Mutations in an antibody Fv modelled against a peptide synthetase carrier domain

The starting design is a 226-residue antibody Fv set against a largely helical patch on the carrier domain of nonribosomal peptide synthetase 2 from Cochliobolus heterostrophus. All structures and binding effects described here are computed, and none is measured.

Target: ELLSQWERDVSQLLIRMLATSSDKLKRTSSFFNLGIDSVSAIRFCSELRKAGLGDYSVSEVLKHPSIASLASLKKLQS

Starting design: VH: EVQLVESGGGLVQPGGSLRLSCAASGLTLRRHVMSWVRQAPGKGLEWVSVFDDDRNTNNADSVKGRFTISRDNSKNTLYLQMNSLRAEDTAVYYCARLNILLGLDVWGQGTTVTVSS VL: DIQMTQSPSSLSASVGDRVTITCRASQSIRNDLNWYQQKPGKAPKLLIYAASSLQSGVPSRFSGSGSGTDFTLTISSLQPEDFAIYYCQEFDDEDEPLTFGPGTKVDIK

A model of the two together, with the target as the first chain:
């Protein structure tokens, strides 16, 4: 399935942050199964902002714990 | 349109001080990691300093203890305070955004510092 | 400290030529390698990030490859506007400081 540029960029951040591989990360993969918890969600939100990918609260990340779900919030992208 | 505009360069004697400014428009500096990069005449690029926030700054070894990076959020302006200047600090100084995924993705036009007797 | 080298230091090529520039890191930096283009009198411009990802707006004749210690920038068909100096840069948030290569000057023959 084709990923948007935003989804590709978020995938790259997660691969780096979680030391995982592109083969294991799908747009529907649960952030929790990839190892994100409430503490690392704070870091993830900060990294999304510093990568220019949007302002997300920790609550939004925890309630939308996949790339696909987070994309559904329709925040301003790119 | 995102713009970074450096200013404050000029001619200064060795041992002198100078403060460079980088005014941002279309970009809110407090939300981003910012950097200074310099280029001596006819030479390559050299990273100088990075500002993440007040507790997370770093300077290259060549300028450590002499240069201080800072930011004034109310003026949306990044600064580089340069003290104890030496001839080898002569360069064009660029302000740039450090996108943690992309690298240095937005650059200013540069301001020239000449350190000479 | 990571040392970056580039080869060649300069080259001349004709419009339409395939041009290859290499960058080597003194230790593994995985794919944390960027390429920048700097035209005379201008600020540098990001071309490639993460070793092989093309920045938005960069022509497709530019490509990057490599991982670990050895990296390559390729221009598949050199154009007159590609006259510039090309810099690699290590970009690893775990290593300090951020380090540029010495640059490769590309002249049009």
């Amino acid at each position: 399935e084709l990923l948007s540029q935003w989804e590709r960029d978020v995938s790259q951040l997660l691969i780096r942050m979680l030391a995982t591989s592109s083969d294991k990360l799908k747009r529907t993969s649960s952030f929790f199964n990839l190892g994100i918890d409430s503490v690392s969600a704070i870091r993830f939100c900060s990294e999304l902002r510093k990568a220019g990918l949007g302002d997300y609260s920790v609550s939004e990340v925890l309630k939308h714990p996949s790339i696909a779900s987070l994309a559904s919030l329709k925040k301003l992208q790119s | 349109e995102v713009q970074l505009v450096e200013s404050g360069g000029g001619l200064v004697q060795p041992g002198g001080s100078l403060r460079l400014s980088c005014a941002a428009s279309g970009l809110t500096l407090r939300r981003h990691v910012m950097s200074w990069v310099r280029q001596a005449p006819g030479k390559g690029l050299e990273w100088v300093s990075v500002f993440d926030d007040d507790r997370n700054t770093n300077n290259a070894d060549s300028v450590k203890g002499r240069f201080t990076i800072s930011r004034d959020n109310s003026k949306n302006t990044l600064y580089l305070q340069m003290n104890s200047l030496r001839a080898e600090d002569t360069a064009v100084y660029y302000c740039a955004r450090l996108n943690i995924l992309l690298g240095l993705d937005v650059w200013g036009q540069g301001t020239t510092v000449t350190v000479s007797s | 400290d990571i040392q970056m080298t580039q080869s060649p230091s300069s080259l001349s090529a004709s419009v339409g030529d395939r041009v290859t520039i290499t960058c080597r890191a003194s230790q593994s930096i995985r794919n944390d390698l960027n390429w920048y283009q700097q035209k005379p009198g201008k600020a540098p411009k990001l071309l490639i990030y993460a070793a092989s990802s093309l920045q938005s707006g960069v022509p497709s004749r530019f490509s990057g490859s490599g991982s670990g210690t050895d990296f390559t920038l390729t221009i598949s068909s050199l154009q007159p506007e590609d006259f510039a100096i090309y810099y690699c840069q290590e970009f690893d948030d775990e290593d300090e400081p951020l380090t540029f290569g010495p640059g490769t000057k590309v002249d049009i023959k």

Binder residues are marked HC (heavy chain) or LC (light chain) and numbered sequentially along each chain; unmarked residues belong to the target.

HC R31 in CDR-H1 lies along R49, makes a backbone hydrogen bond to it and forms a salt bridge with D55 in a target loop. HC V33 rests on K50, which pairs with HC D52 in CDR-H2. In CDR-H3, HC N99 hydrogen-bonds to the A51 backbone, HC I100 covers E47, K50 and A51 and shares a backbone hydrogen bond with K50, and HC L101 leans on D9 and Q12. LC Y49 in the framework hydrogen-bonds to D9, and LC D93 in CDR-L3 sits near the similarly charged E47.

Step 1. With HC D52→N + HC L101→I, predicted binding suffers badly, and no reliable pose is found. Asparagine cannot keep the salt bridge to K50, while isoleucine moves a branch closer to the backbone in the side chain facing D9 and Q12. Either could be responsible, and the starting design remains the running best.

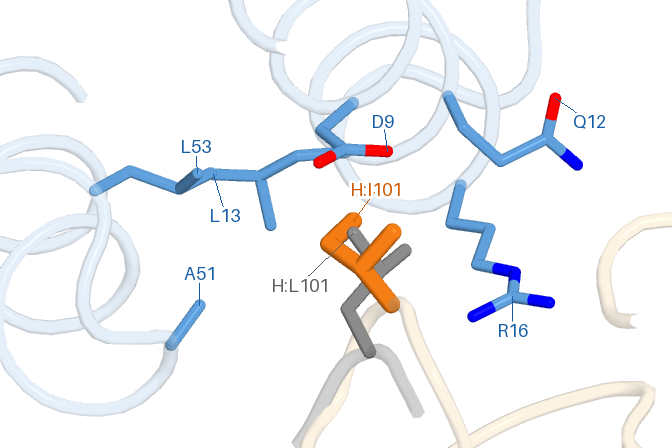
HC L101→I near D9, Q12, L13, R16, A51 and L53, with the old side chain gray, the new one orange and target residues blue. Here and below, any dashes link polar atoms that lie close in one sampled model; the text counts only contacts that most of the models share.

Step 2. Carrying HC I100→W, the binder is expected to bind far less readily. The isoleucine fits against E47, K50 and A51, whereas the tryptophan variant has no dependable placement. The large indole probably cannot be accommodated while the backbone stays bonded to K50.

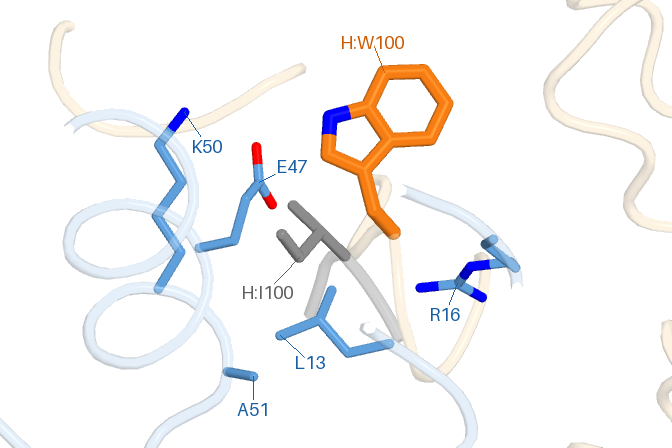
HC I100→W with L13, R16, E47, K50 and A51.

Step 3. Modelling places LC D93→E about level with the running best. The aspartate sits near E47, and the longer glutamate forms a salt bridge with R16 instead. The contacts do not explain why this brings no gain, and the mutation is not kept.

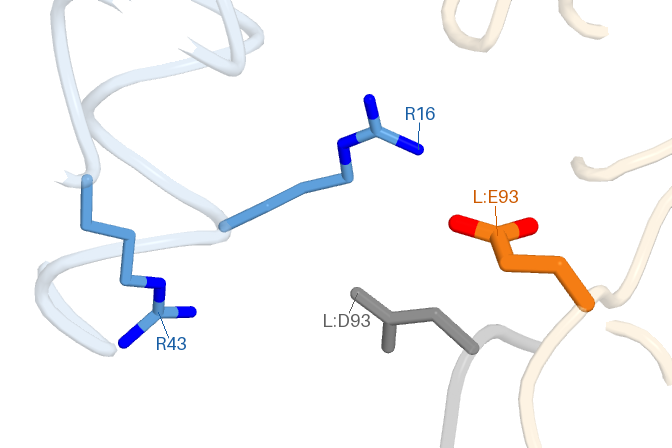
LC D93→E with R16 and R43.

Step 4. With LC D93→Y, predicted binding improves, giving a new running best. The tyrosine makes no persistent target contact, so the benefit may come from removing a negative charge near E47, a charge that glutamate retains.

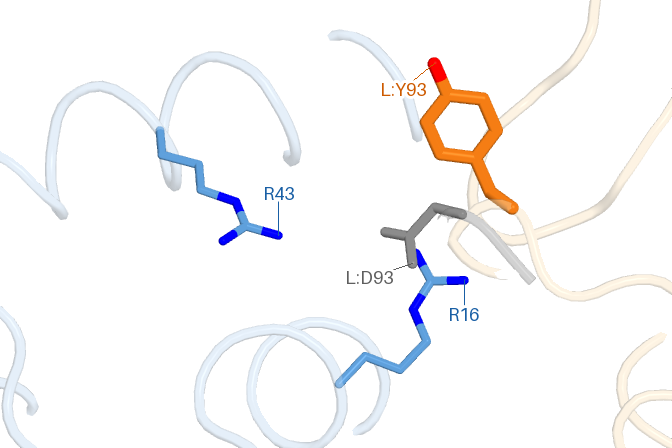
LC D93→Y with R16 and R43.

Step 5. Given HC H32→I + HC I100→W, the binder is expected to bind much less readily and cannot be placed with confidence. HC H32 has no regular target contact, but HC I100 holds its earlier contacts and now a backbone hydrogen bond to R16. Step 2 suggests that the tryptophan alone could account for the loss.

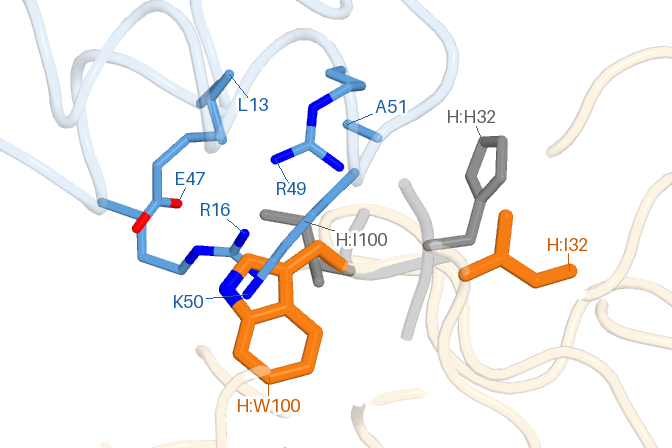
HC I100→W and HC H32→I with L13, R16, E47, R49, K50 and A51.

Step 6. The calculation puts HC R31→E + LC Y93→A far below the running best, with no trustworthy pose. Glutamate would bring a negative charge to D55 in place of a salt bridge. That is the likelier cause, since LC Y93 has no lasting contact here, but the two mutations are not tested separately.

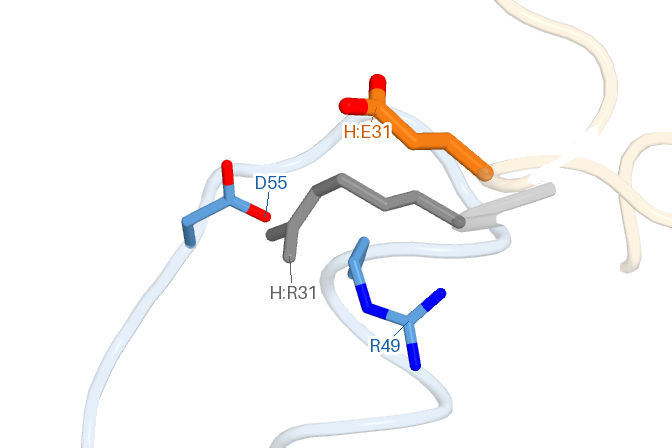
HC R31→E with R49 and D55.

Step 7. With HC L101→F, predicted binding falls sharply and the pose becomes uncertain. Leucine lies against D9 and Q12. Phenylalanine is also hydrophobic, so the likely difficulty is fitting its flat, rigid ring against this helical surface.

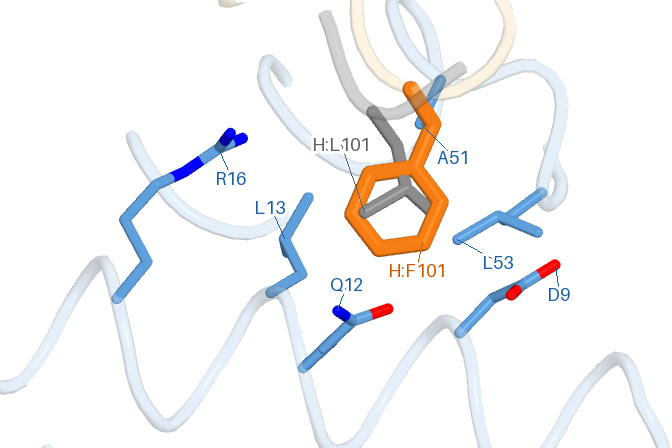
HC L101→F with D9, Q12, L13, R16, A51 and L53.

Step 8. Bearing HC R31→N + HC N99→I, the binder is expected to bind far less readily, and no convincing pose emerges. Asparagine lacks the charge and reach to pair with D55, and isoleucine has no side-chain donor for the A51 backbone. Either loss could matter.

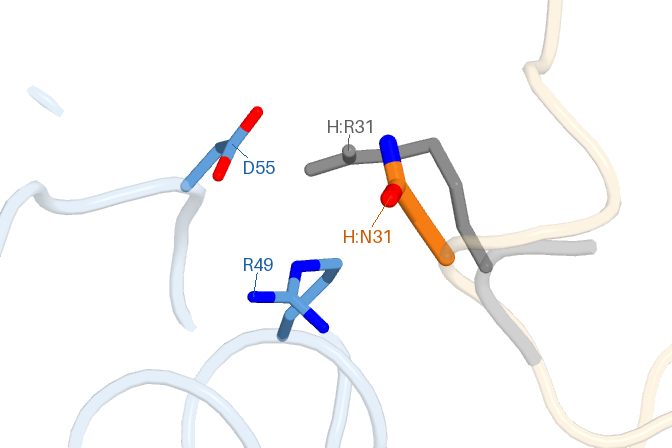
HC R31→N with R49 and D55.

Step 9. Modelling ranks LC P97→S above the running best, and it is carried forward. Neither residue keeps contact with the target, but the pose shifts: LC D32 gains a salt bridge with R16, and LC Y93 settles against the same arginine. LC E94 loses both its salt bridge with R43 and its unfavorable proximity to E47. Releasing the proline's backbone constraint may let CDR-L3 adjust.

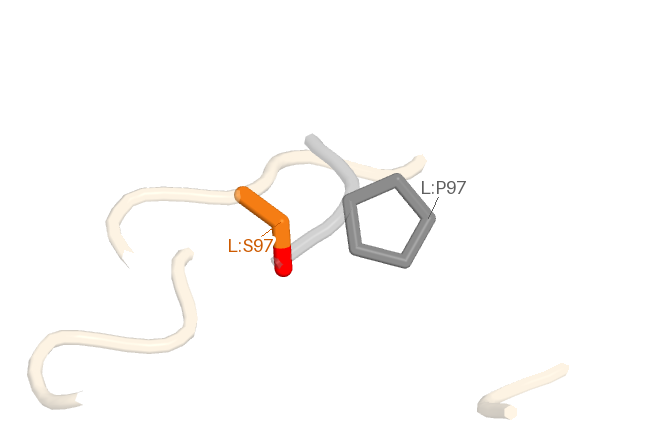
LC P97→S, with no target residue close enough to be drawn.

Step 10. With HC I100→V + HC L101→F, predicted binding suffers heavily and no firm pose remains. In the running best, HC I100 touches E47 and makes a backbone hydrogen bond to R16, while HC L101 meets D9, Q12 and A51. Phenylalanine is already unfavorable alone in step 7, so the effect of the smaller valine is unresolved.

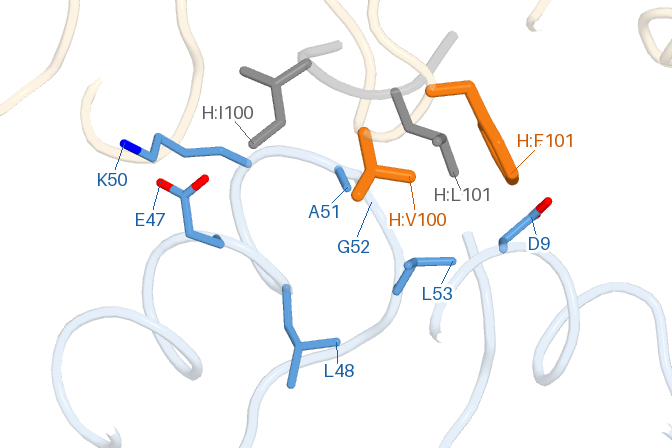
HC I100→V + HC L101→F laid onto the earlier design's pose, with D9, E47, L48, K50, A51, G52 and L53.

Step 11. Carrying HC R30→H, the binder is expected to bind about as before. Neither side chain engages the target consistently, which may explain the tolerance. The arginine stays.

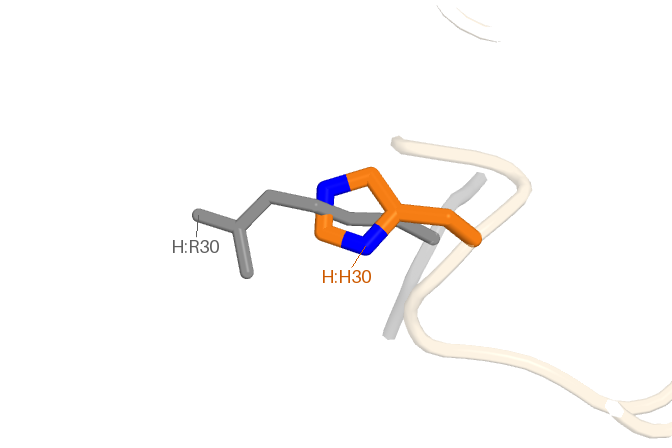
HC R30→H, with no target residue near enough to show.

Step 12. The calculation leaves LC E94→S roughly level with the running best, and it is not adopted. The glutamate has had no stable target partner since step 9, and serine finds none.

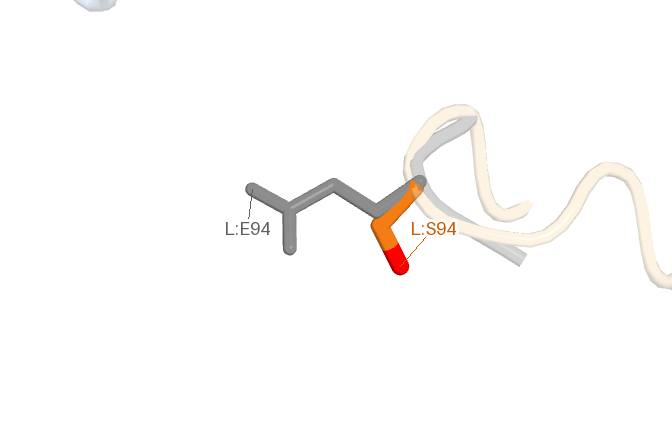
LC E94→S, with no target residue within drawing range.

Step 13. With LC Y49→M, predicted binding drops steeply. The hydrogen bond to D9 disappears, methionine makes no steady contact, and the binder adopts a different pose. That rearrangement makes it hard to attribute the loss to the single bond.

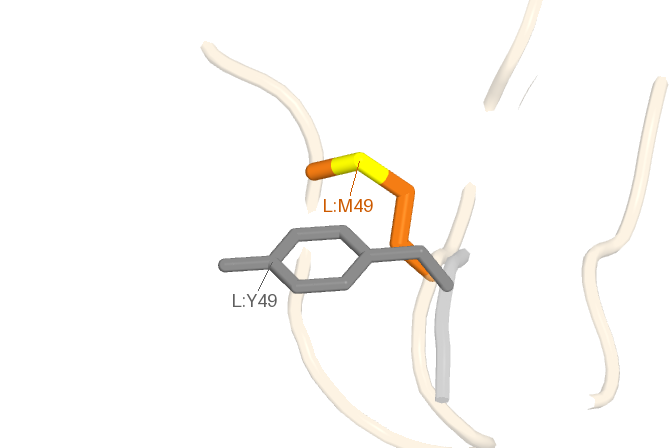
LC Y49→M with the old binder laid onto the new pose and no target residue close enough to be drawn.

Step 14. Given HC N99→R + LC Y49→S, the binder is expected to bind more readily and becomes the running best. HC N99 by now only grazes K50 and A51, whereas the longer arginine lies against A51 and hydrogen-bonds to its backbone. Serine gives up the bond to D9, showing that it is dispensable in this combination. CDR-H3 also resettles: HC L101 leaves D9 and gains L13 and R16, HC L102 takes up D9, and HC I100 loses its contacts with R16 and E47. The small serine may make room for this, but neither mutation can be credited alone.

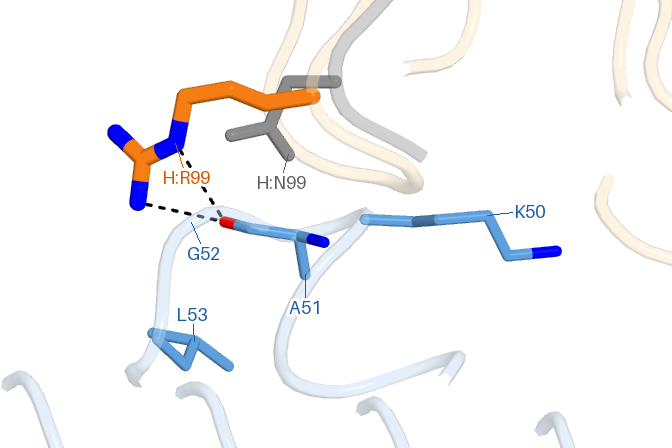
HC N99→R with K50, A51, G52 and L53.

Step 15. Modelling places LC Y93→F below the running best, so the tyrosine stays. By this stage it rests on R16 and M17 and hydrogen-bonds to R43 and E47. Phenylalanine keeps the surface contacts and touches E47, but has no hydroxyl for either bond. This probably explains the decline, which a new salt bridge between LC E96 and K50 does not offset.

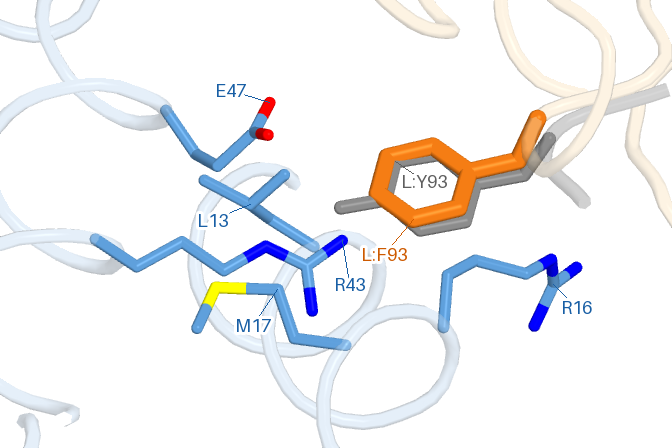
LC Y93→F with L13, R16, M17, R43 and E47.

Step 16. With HC R30→H + LC D95→L, predicted binding is essentially unaffected. The histidine just brushes R49, where the arginine has no sustained contact, and LC position 95 stays unengaged with either residue. Neither mutation is kept.

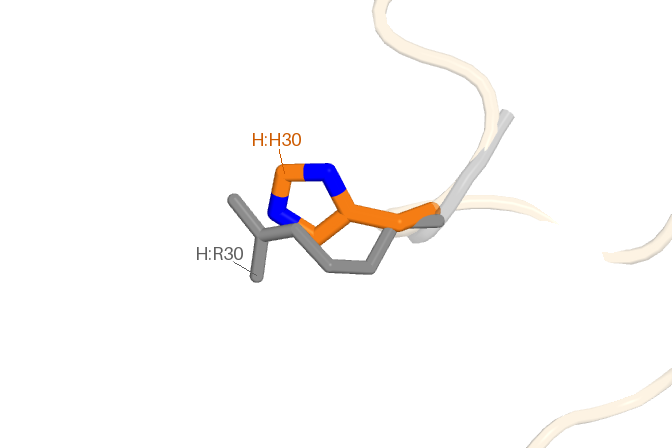
HC R30→H, with no target residue close enough to appear.

Step 17. With HC R30→H alone, the binder is again expected to bind about as before. Its glancing contact with R49 appears to add little over the unengaged arginine, and the running best is unchanged.

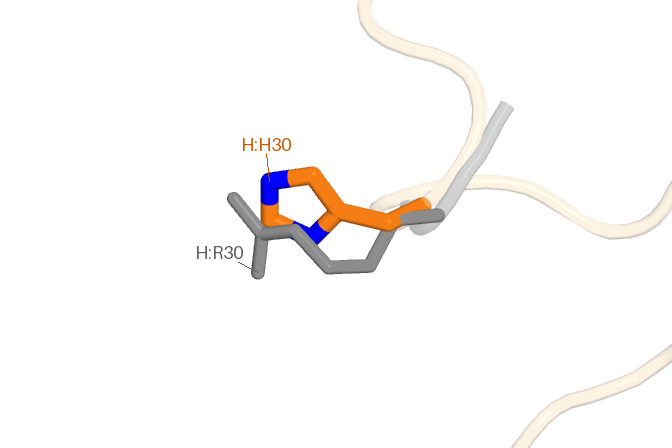
HC R30→H, without any target residue in drawing range.

The best design overall is that of step 14, carrying HC N99→R + LC Y49→S + LC D93→Y + LC P97→S. Its predicted binding is far better than that of the starting design, and its interface is modelled with confidence.

Final design: VH: EVQLVESGGGLVQPGGSLRLSCAASGLTLRRHVMSWVRQAPGKGLEWVSVFDDDRNTNNADSVKGRFTISRDNSKNTLYLQMNSLRAEDTAVYYCARLRILLGLDVWGQGTTVTVSS VL: DIQMTQSPSSLSASVGDRVTITCRASQSIRNDLNWYQQKPGKAPKLLISAASSLQSGVPSRFSGSGSGTDFTLTISSLQPEDFAIYYCQEFDYEDESLTFGPGTKVDIK

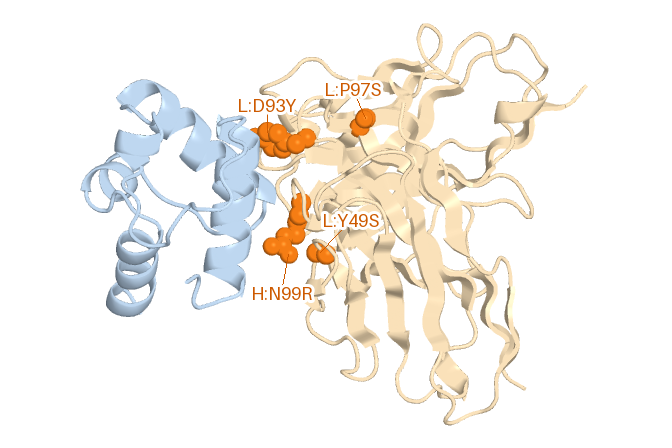
The final complex, with the target pale blue, the binder pale orange and side chains that differ from the start as orange spheres.

The predictions favor a binder that grips the stretch from R49 to D55 with its heavy chain and surrounds R16 with both chains. In the final model, arginine at HC 31 pairs with D55, aspartates at HC 52 and HC 54 pair with K50, and arginine at HC 99 reaches the A51 backbone. Replacements at HC 31 and HC 52 fare badly, though always alongside another mutation. Medium aliphatic side chains at HC 100 to 102 cover K50, A51 and the helical face from D9 to R16. LC N31 and LC D32 supply polar partners for Q12 and R16, and tyrosine at LC 93 offers a ring for R16 and M17 and a hydroxyl for R43 and E47.

Serine is favored over proline at LC 97, and is accepted at LC 49 together with arginine at HC 99. The tested changes at HC 30, LC 94 and LC 95 make little difference. The predictions argue against tryptophan at HC 100, phenylalanine at HC 101, methionine at LC 49, and an acidic residue or loss of the tyrosine hydroxyl at LC 93.